Mutating a nanobody against a bacterial IclR-ED domain-containing protein

The target is a bacterial IclR-ED domain-containing protein, or possibly one domain of it: MERRQRTSARPAKGRLNTAGPARIEGLHLPHIEAFLEEGEITLGLMSPVGYVAIAADSSNALAMLKRRFGESLPDLLLRLDAAIAYALKEGDFIDEITPP

The starting nanobody, numbered sequentially along its chain, is: EVQLVESGGGVVQPGGSLRLSCAASGFTIRSYLLYWYRQAAGIERELIASINLRGKAKYVDSVKGRFTISRDNSENTMYLQMNSLRAEDTGLYYCAALNPRSSYGLPAGFYWGQGTLVTVSS

Co-folded model of the target and the binder:
């Protein structure tokens, strides 16, 4: 009985690592987390641009990203996190949403 | 209601100058990114200049050195100084504003003016 019970037949089962901790460790957004103390993140459709990820506060729009075709939400958020770090380090914005 | 109203367009000879204004109402421009676009007949609208919230300006190569974008938050107005005008600068000039934050009581997005016509001809 115990031998048939695979460890994984239960892993989602409750006592072994739940999905929460592993997903948190797989997605680290430290610059977004710090930025949200004073600023705002806008995610979603912005007509006519498309799906955007924007980090802005009352004085700056630090990063304005456009979701790429096929880009997952976690990858978009990682890219936004890096863009915030870049803006703070370089004092310049990444702007992918201004139409040509 | 949010509005952008361009003015200052007109007819000018090559080498001449014009100053365009974009007056905003229904919001304060301080928290917006601001842009000038132009559209020549039969051509897609093109971005020509932008100015961010901190006053940093960017230009396309075709106007760099000749055009200057500026903002005056106290007058709630953006400007485009156009010098050394050329025939190819002829077109309808639009201002635009980007609200980058959904929390201003308005949806995030672009707001457009109606345009002002600039004609450069000899």
């Amino acid at each position: 009985m115990e031998r048939r019970q695979r460890t994984s037949a239960r892993p989602a089962k409750g006592r072994l690592n739940t999905a929460g901790p592993a997903r948190i460790e797989g997605l680290h957004l430290p610059h977004i987390e710090a930025f949200l103390e004073e600023g705002e993140i806008t995610l979603g459709l912005m007509s006519p641009v498309g799906y955007v990820a924007i980090a802005a506060d009352s004085s700056n729009a630090l990063a304005m990203l456009k979701r790429r075709f096929g880009e997952s939400l976690p990858d978009l958020l990682l890219r936004l996190d890096a863009a915030i770090a870049y803006a703070l380090k370089e004092g310049d914005f990444i702007d992918e949403i201004t139409p040509p | 209601e949010v509005q952008l109203v361009e003015s200052g367009g007109g007819v000018v000879q090559p080498g001449g100058s014009l100053r365009l204004s974009c007056a905003a109402s229904g919001f304060t421009i301080r928290s917006y990114l601001l842009y000038w676009y132009r559209q020549a007949a039969g051509i897609e609208r093109e971005l020509i200049a932008s100015i961010n919230l901190r006053g940093k300006a960017k230009y396309v190569d075709s106007v760099k050195g000749r055009f200057t974008i500026s903002r005056d938050n106290s007058e709630n107005t953006m400007y485009l100084q156009m010098n050394s005008l050329r025939a190819e600068d002829t077109g309808l000039y639009y201002c635009a504003a980007l609200n980058p934050r959904s929390s201003y009581g308005l949806p995030a997005g672009f707001y457009w003016g109606q345009g002002t016509l600039v004609t450069v001809s000899s």

All structures and outcomes here are computed predictions, and none has been measured in an experiment.

1. What happens when binder Ser31, in CDR1, is mutated to Arg? Predicted affinity is essentially unchanged, and the starting design remains the parent. Ser31 only grazes target Ser58, and the arginine finds no lasting partner. Elsewhere, binder Tyr35 and Tyr37 lose hydrogen bonds while Leu47 and Arg54 gain packing, changes that may offset each other.

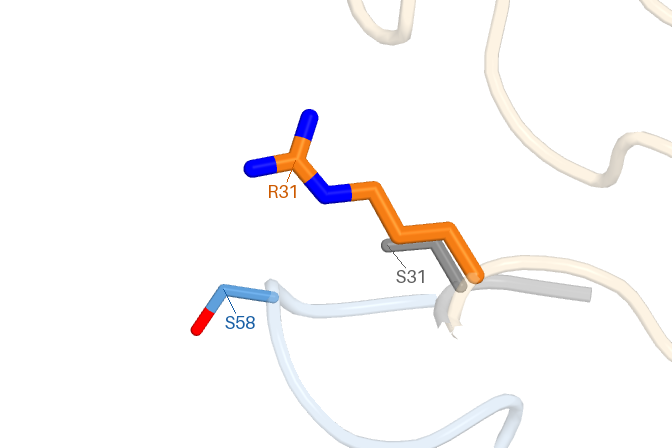
Ser31 to Arg near target Ser58, with the old side chain in gray, the new one in orange and the target in blue. These views use one predicted model apiece and draw its polar contacts as dashes; some don't hold up in repeat predictions, and the text doesn't count them.

2. How does the design fare with Arg101 to Lys in the binder's CDR3? It is a poorer predicted binder than the parent. Arg101 lies against target Glu40, Ala56 and Asp57, forming a salt bridge with Glu40 and a hydrogen bond to the Asp57 backbone. The variant cannot be placed reliably. Since lysine keeps the charge, arginine's broad, hydrogen-bonding guanidinium group probably matters too.

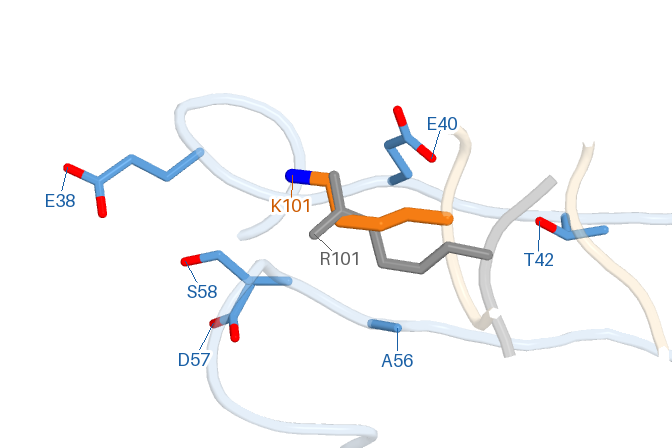
Arg101 to Lys, with target Glu40, Ala56, Asp57 and their neighbors.

3. What is the effect of combining Leu33 to Lys and Tyr35 to Arg in CDR1? The modelled interface deteriorates sharply. In the parent, Leu33 rests on target Met64, while Tyr35 packs against target Thr98 and hydrogen-bonds to it. The variant's pose is uncertain. Positive charges plausibly suit these uncharged partners badly, but the effects of the two mutations cannot be separated.

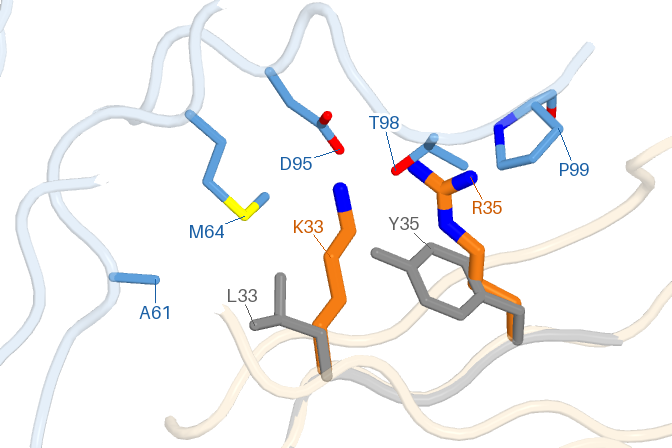
Leu33 to Lys and Tyr35 to Arg, laid onto the parent's pose, with target Ala61, Met64, Asp95, Thr98 and Pro99.

4. What does binder Leu33 to Tyr do on its own? Predicted affinity decreases. No dependable pose shows what replaces the leucine's contact with target Met64. A compact aliphatic side chain probably fits against methionine more readily than a larger ring with a polar tip.

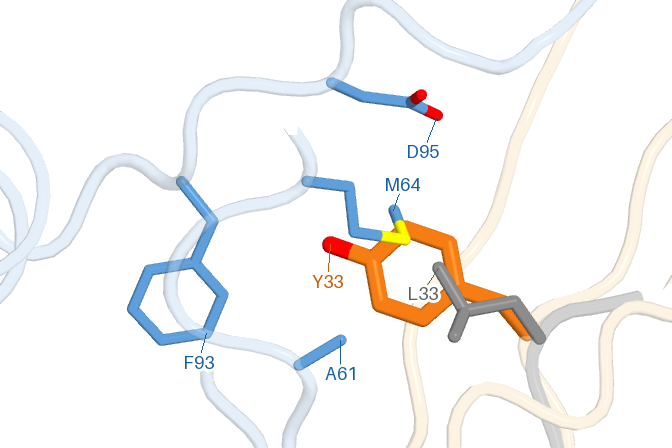
Leu33 to Tyr, with target Ala61, Met64, Phe93 and Asp95.

5. How does the binder respond to Leu33 to Arg together with Ser102 to Pro in CDR3? The pair is strongly disfavored by the calculation. The parent's Leu33 meets target Met64, whereas Ser102 just brushes target Glu40 and Thr42. The variant has no clear placement, and the cause could be the charge at a hydrophobic contact, proline's constraint on the loop, or both.

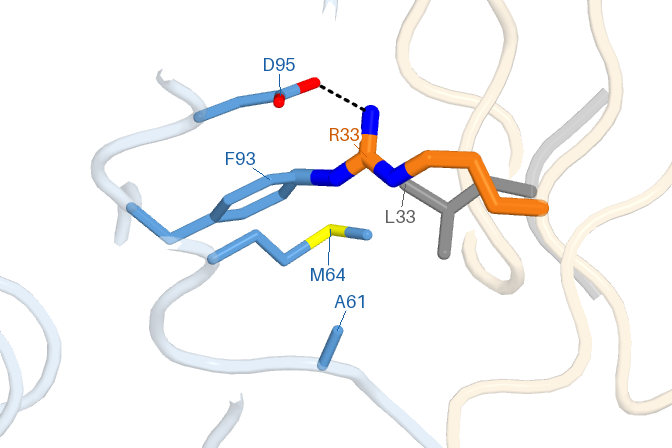
Leu33 to Arg, with target Ala61, Met64, Phe93 and Asp95.

6. What follows from Tyr104 to Gly in CDR3? The modelled interface improves, and this variant becomes the parent. Tyr104 makes only glancing contact with target Asp57 and Ser58, and glycine makes none that persists. Binder Arg54 also loses its hydrogen bond to target Asn60, so the contacts do not explain the gain. Glycine may let the loop settle more comfortably.

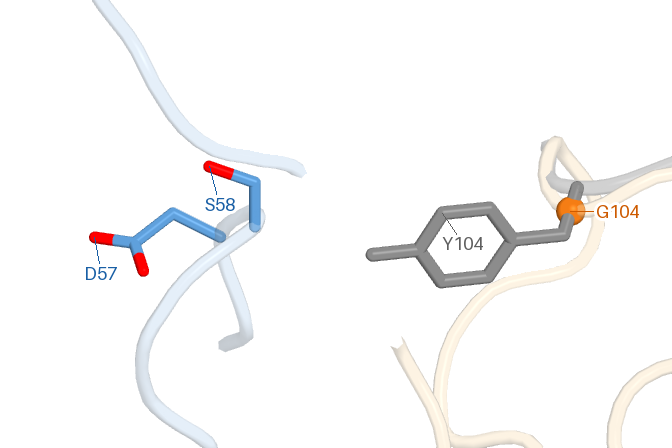
Tyr104 to Gly, with target Asp57 and Ser58.

7. How does Pro100 to Trp, also in CDR3, compare with the new parent? It gives a poorer predicted binder. Pro100 sits against target Ala56 and Ala61, and its backbone hydrogen-bonds to target Thr42. The tryptophan variant has no trustworthy pose. Proline's small, rigid ring may both match the alanine surface and hold the loop in shape.

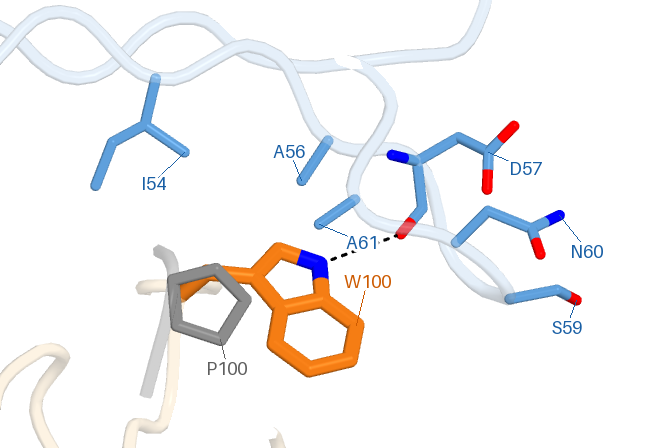
Pro100 to Trp, with target Ile54, Ala56, Ala61 and nearby residues.

8. What happens with Leu98 to Ser in CDR3? Predicted affinity decreases steeply. Leu98 nestles against target Met46, Met64 and Ile97, a hydrophobic patch. The variant's position is unresolved, but a short, polar serine would be expected to leave much of that patch uncovered.

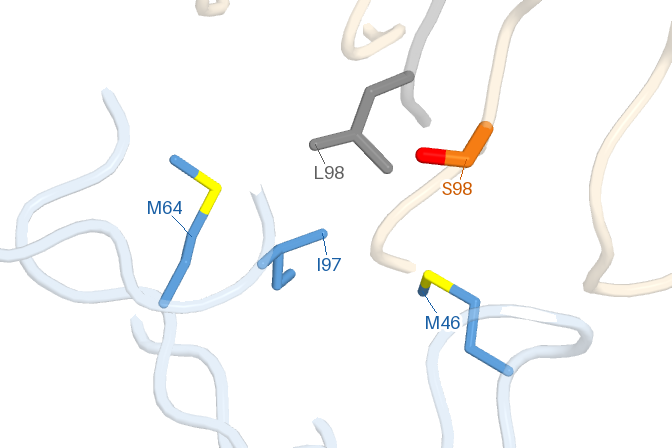
Leu98 to Ser, with target Met46, Met64 and Ile97.

9. What is the result of Gly109 to Phe in CDR3? The calculation strongly disfavors it. Gly109 has only a marginal contact with target Met46, and the variant yields no reliable arrangement. Although phenylalanine often pairs well with methionine, this position may lack room for a side chain or need a backbone shape that glycine adopts most easily.

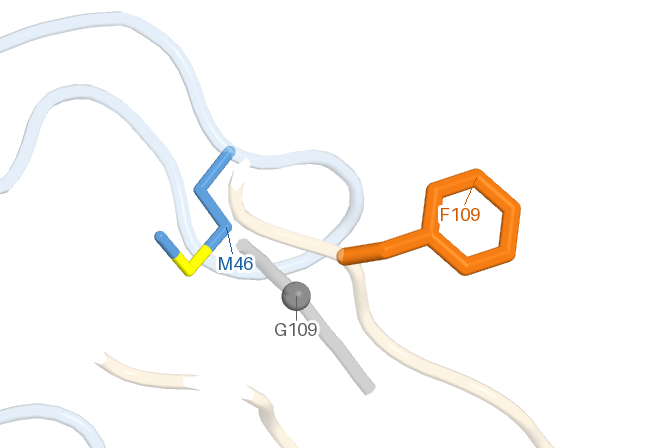
Gly109 to Phe beside target Met46.

10. How do binder Pro100 to Ile and Gly109 to Tyr fare together? They make a much poorer predicted binder. The pair removes the proline that lies on target Ala56 and Ala61 and the glycine beside target Met46, and no convincing pose emerges. The result agrees with rounds 7 and 9, without revealing each mutation's share.

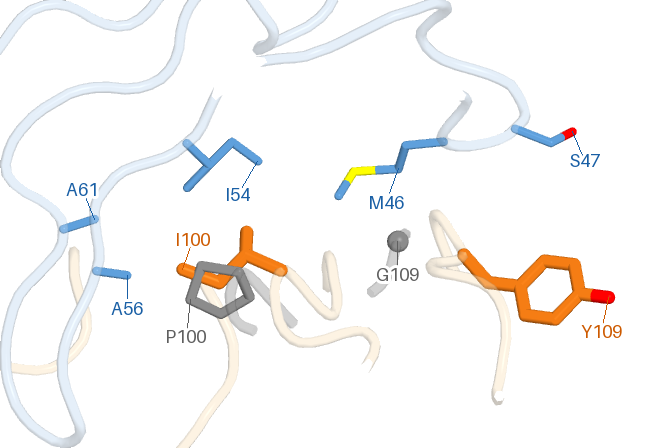
Pro100 to Ile and Gly109 to Tyr, with target Met46, Ser47, Ile54, Ala56 and Ala61.

11. What does Leu53 to Ser in CDR2 do? Predicted affinity increases, and the mutation joins Gly104 in the parent. Leucine leans on target Ser59 and Asn60, whereas serine hydrogen-bonds to Asn60 and the Ser59 backbone, so a small hydroxyl seems to suit this polar spot. Binder Ser31 and Arg101 also gain packing against target Ser59 and Ser58, respectively, although binder Pro100 loses its backbone hydrogen bond to target Thr42.

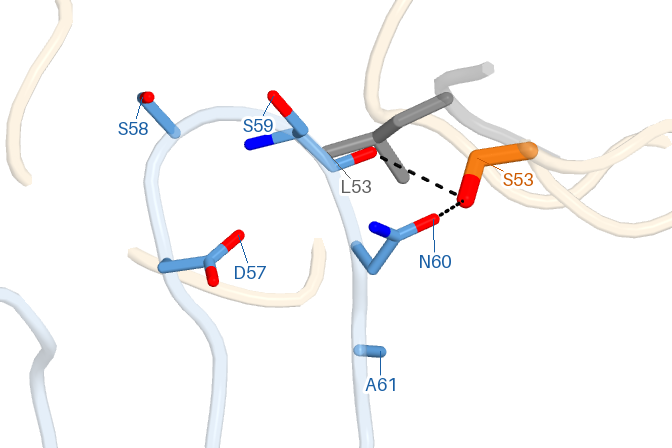
Leu53 to Ser, with the target stretch from Asp57 to Ala61.

12. What comes of pairing Leu33 to Asn with Gly109 to Asn in the binder? The modelled interface deteriorates greatly. Where Leu33 packs against target Met64, Asn33 merely skims Ala61, Met64 and Asp95. Asn109, like glycine, hardly reaches target Met46. Despite some new contacts elsewhere, binder Tyr35 loses its hold on target Thr98, and binder Ser103 its hydrogen bond to target Glu40. Either mutation could be responsible.

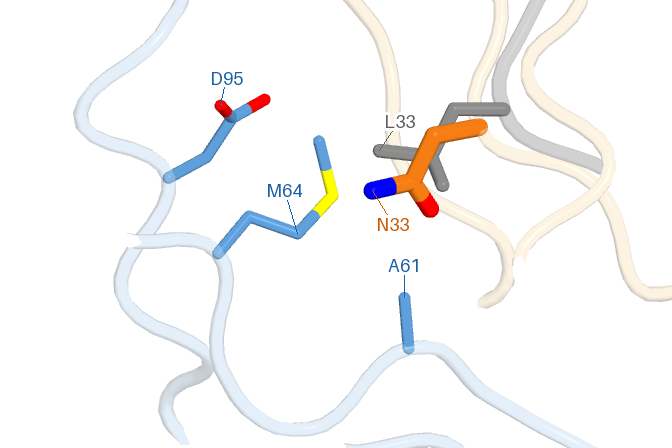
Leu33 to Asn, with target Ala61, Met64 and Asp95.

13. How does the calculation treat binder Arg101 to Glu? This mutation is heavily disfavored. Arg101 runs along target Glu40, Ala56, Asp57 and Ser58 and pairs its charge with Glu40. The variant cannot be positioned with confidence, but glutamate would forfeit that salt bridge and probably be repelled by both acidic residues.

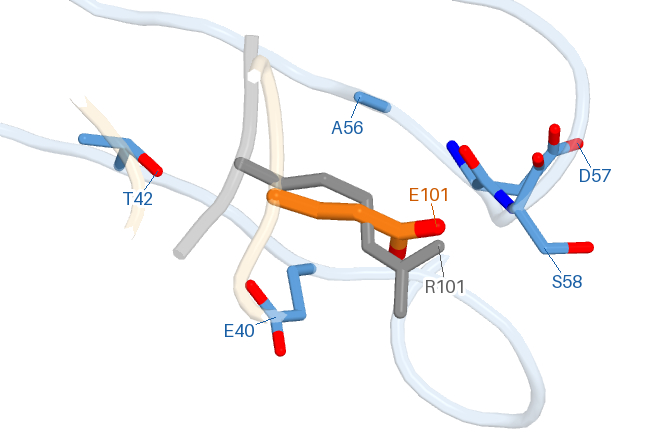
Arg101 to Glu, with target Glu40, Thr42, Ala56, Asp57 and Ser58.

14. What is the effect of binder Gly109 to Ser? There is a large decrease in predicted affinity. Both residues scarcely contact target Met46, but other contacts shift. Binder Leu98 leaves target Met64, binder Ser31 leaves target Ser59, and binder Tyr35 loses its hydrogen bond to target Thr98, while new packing appears along target Ile97 to Pro99. Even a small side chain here seems to alter how the binder sits.

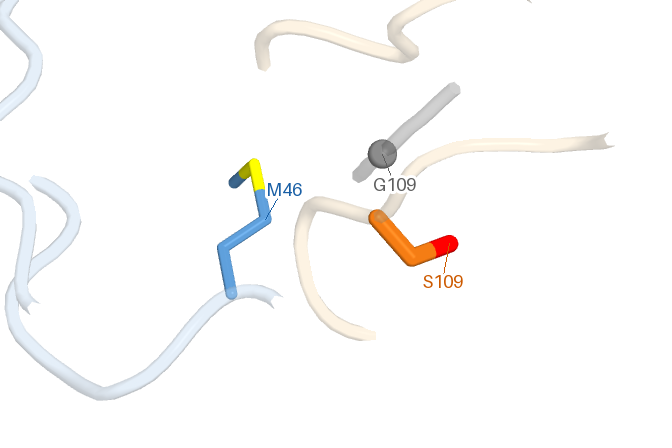
Gly109 to Ser beside target Met46.

15. What happens when Lys56 to Ile in CDR2 accompanies Pro100 to Trp in CDR3? The variant is a far poorer predicted binder. In the parent, Lys56 forms a salt bridge with target Asp92, and Pro100 covers target Ala56 and Ala61. The new contacts are uncertain. Trp100 alone is disfavored in round 7, and losing the salt bridge may add to the cost, though the parents differ.

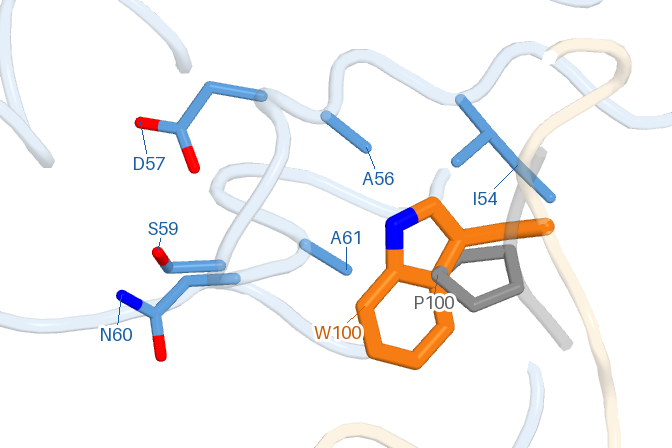
Pro100 to Trp, with target Ile54, Ala56, Ala61 and nearby residues.

16. How does binder Pro100 to Ser turn out? The modelled interface deteriorates. Proline's packing against target Ala56 and Ala61 gives way to faint contacts with those residues and with target Thr42 and Ile54. With both a small and a large replacement disfavored, proline's particular shape and rigidity appear to count.

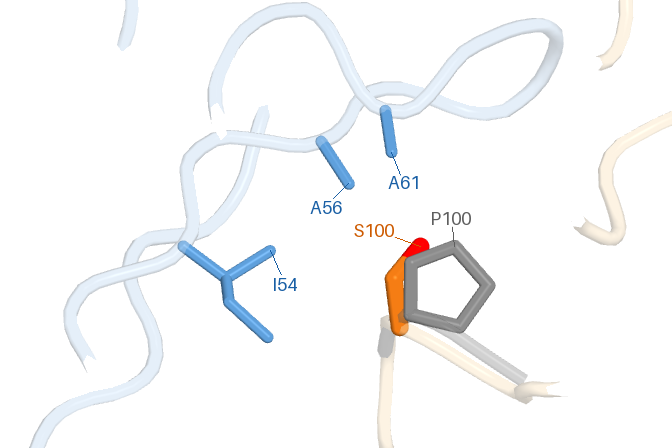
Pro100 to Ser, with target Ile54, Ala56 and Ala61.

17. What results from Ser53 to Leu in CDR2 together with Ala108 to Pro in CDR3? This is a better predicted binder, and it becomes the parent. Leu53 trades serine's hydrogen bonds for renewed packing against target Ser59 and Asn60. Ala108 only grazes target Met46, whereas Pro108 rests on target Thr42, to which binder Pro100 regains its backbone hydrogen bond. The variant differs from the round 6 design only by Pro108 and outranks it, so the proline appears beneficial, perhaps by stiffening the loop. Whether restoring leucine helps is unknown.

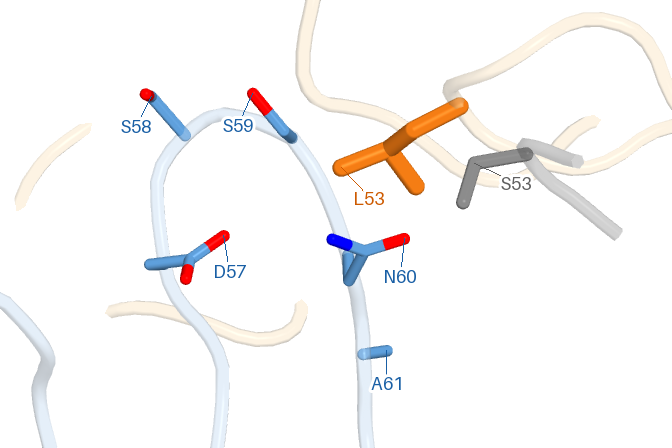
Ser53 to Leu, with the target stretch from Asp57 to Ala61.

18. What does Arg54 to Asn in CDR2 do? Predicted affinity decreases, and the parent is kept. Arg54 lies against target Ser59, while Asn54 hydrogen-bonds to target Asn60, and binder Leu33 and Asn52 gain contact with target Ala61. However, binder Tyr35 and Tyr37 lose their hydrogen bonds to target Thr98 and Pro99, and binder Leu98 parts from target Met64. These losses seem to outweigh the local gains.

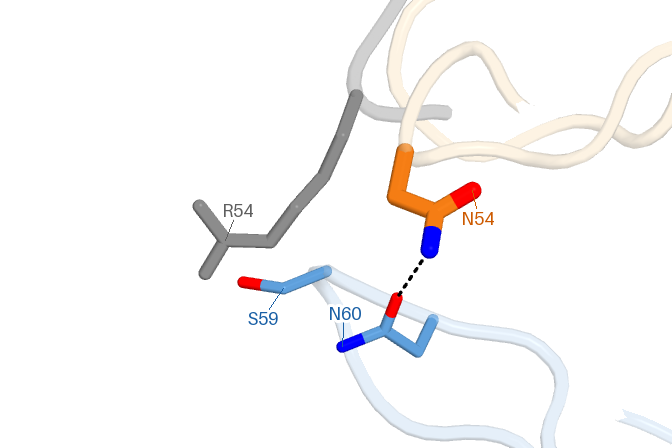
Arg54 to Asn, with target Ser59 and Asn60.

The best design overall comes from round 17 and differs from the start by Tyr104 to Gly and Ala108 to Pro. It is a far better predicted binder than the starting nanobody, with a confidently modelled interface. Its sequence is: EVQLVESGGGVVQPGGSLRLSCAASGFTIRSYLLYWYRQAAGIERELIASINLRGKAKYVDSVKGRFTISRDNSENTMYLQMNSLRAEDTGLYYCAALNPRSSGGLPPGFYWGQGTLVTVSS

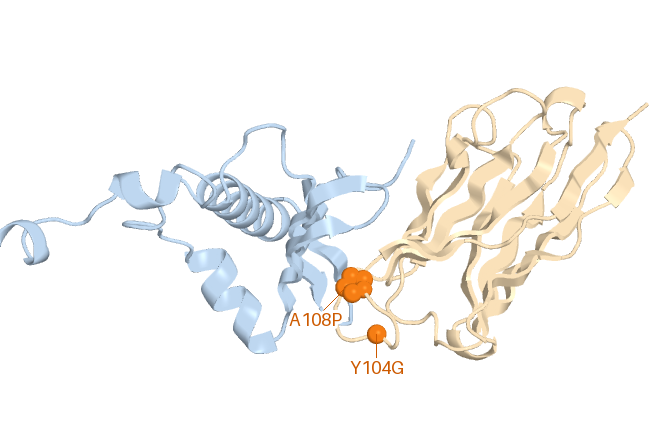
The whole final complex, with the target in pale blue, the binder in pale orange and the side chains that differ from the start as orange spheres.

Against this target, the predictions favor a hydrophobic center supported by specific polar contacts. Binder Leu33, Leu98 and Phe110 together cover target Met46, Val49, Met64 and Ile97, while binder Tyr35 and Tyr37 hydrogen-bond to target Thr98 and the Pro99 backbone. Of these binder residues, only the leucines are tested individually. In CDR3, the calculations prefer proline at 100, against target Ala56 and Ala61, and arginine at 101, facing target Glu40, which also takes hydrogen bonds from binder Ser102 and Ser103.

Loop shape seems to matter as well, since the predictions favor glycine at binder positions 104 and 109 and proline at 108. Binder position 53 accommodates either a hydrogen-bonding serine or a packing leucine, and arginine is preferred to asparagine at 54. The predictions argue against polar or charged replacements for Leu33 and Leu98, replacing Pro100, lysine or especially glutamate at 101, and adding even a small side chain at 109.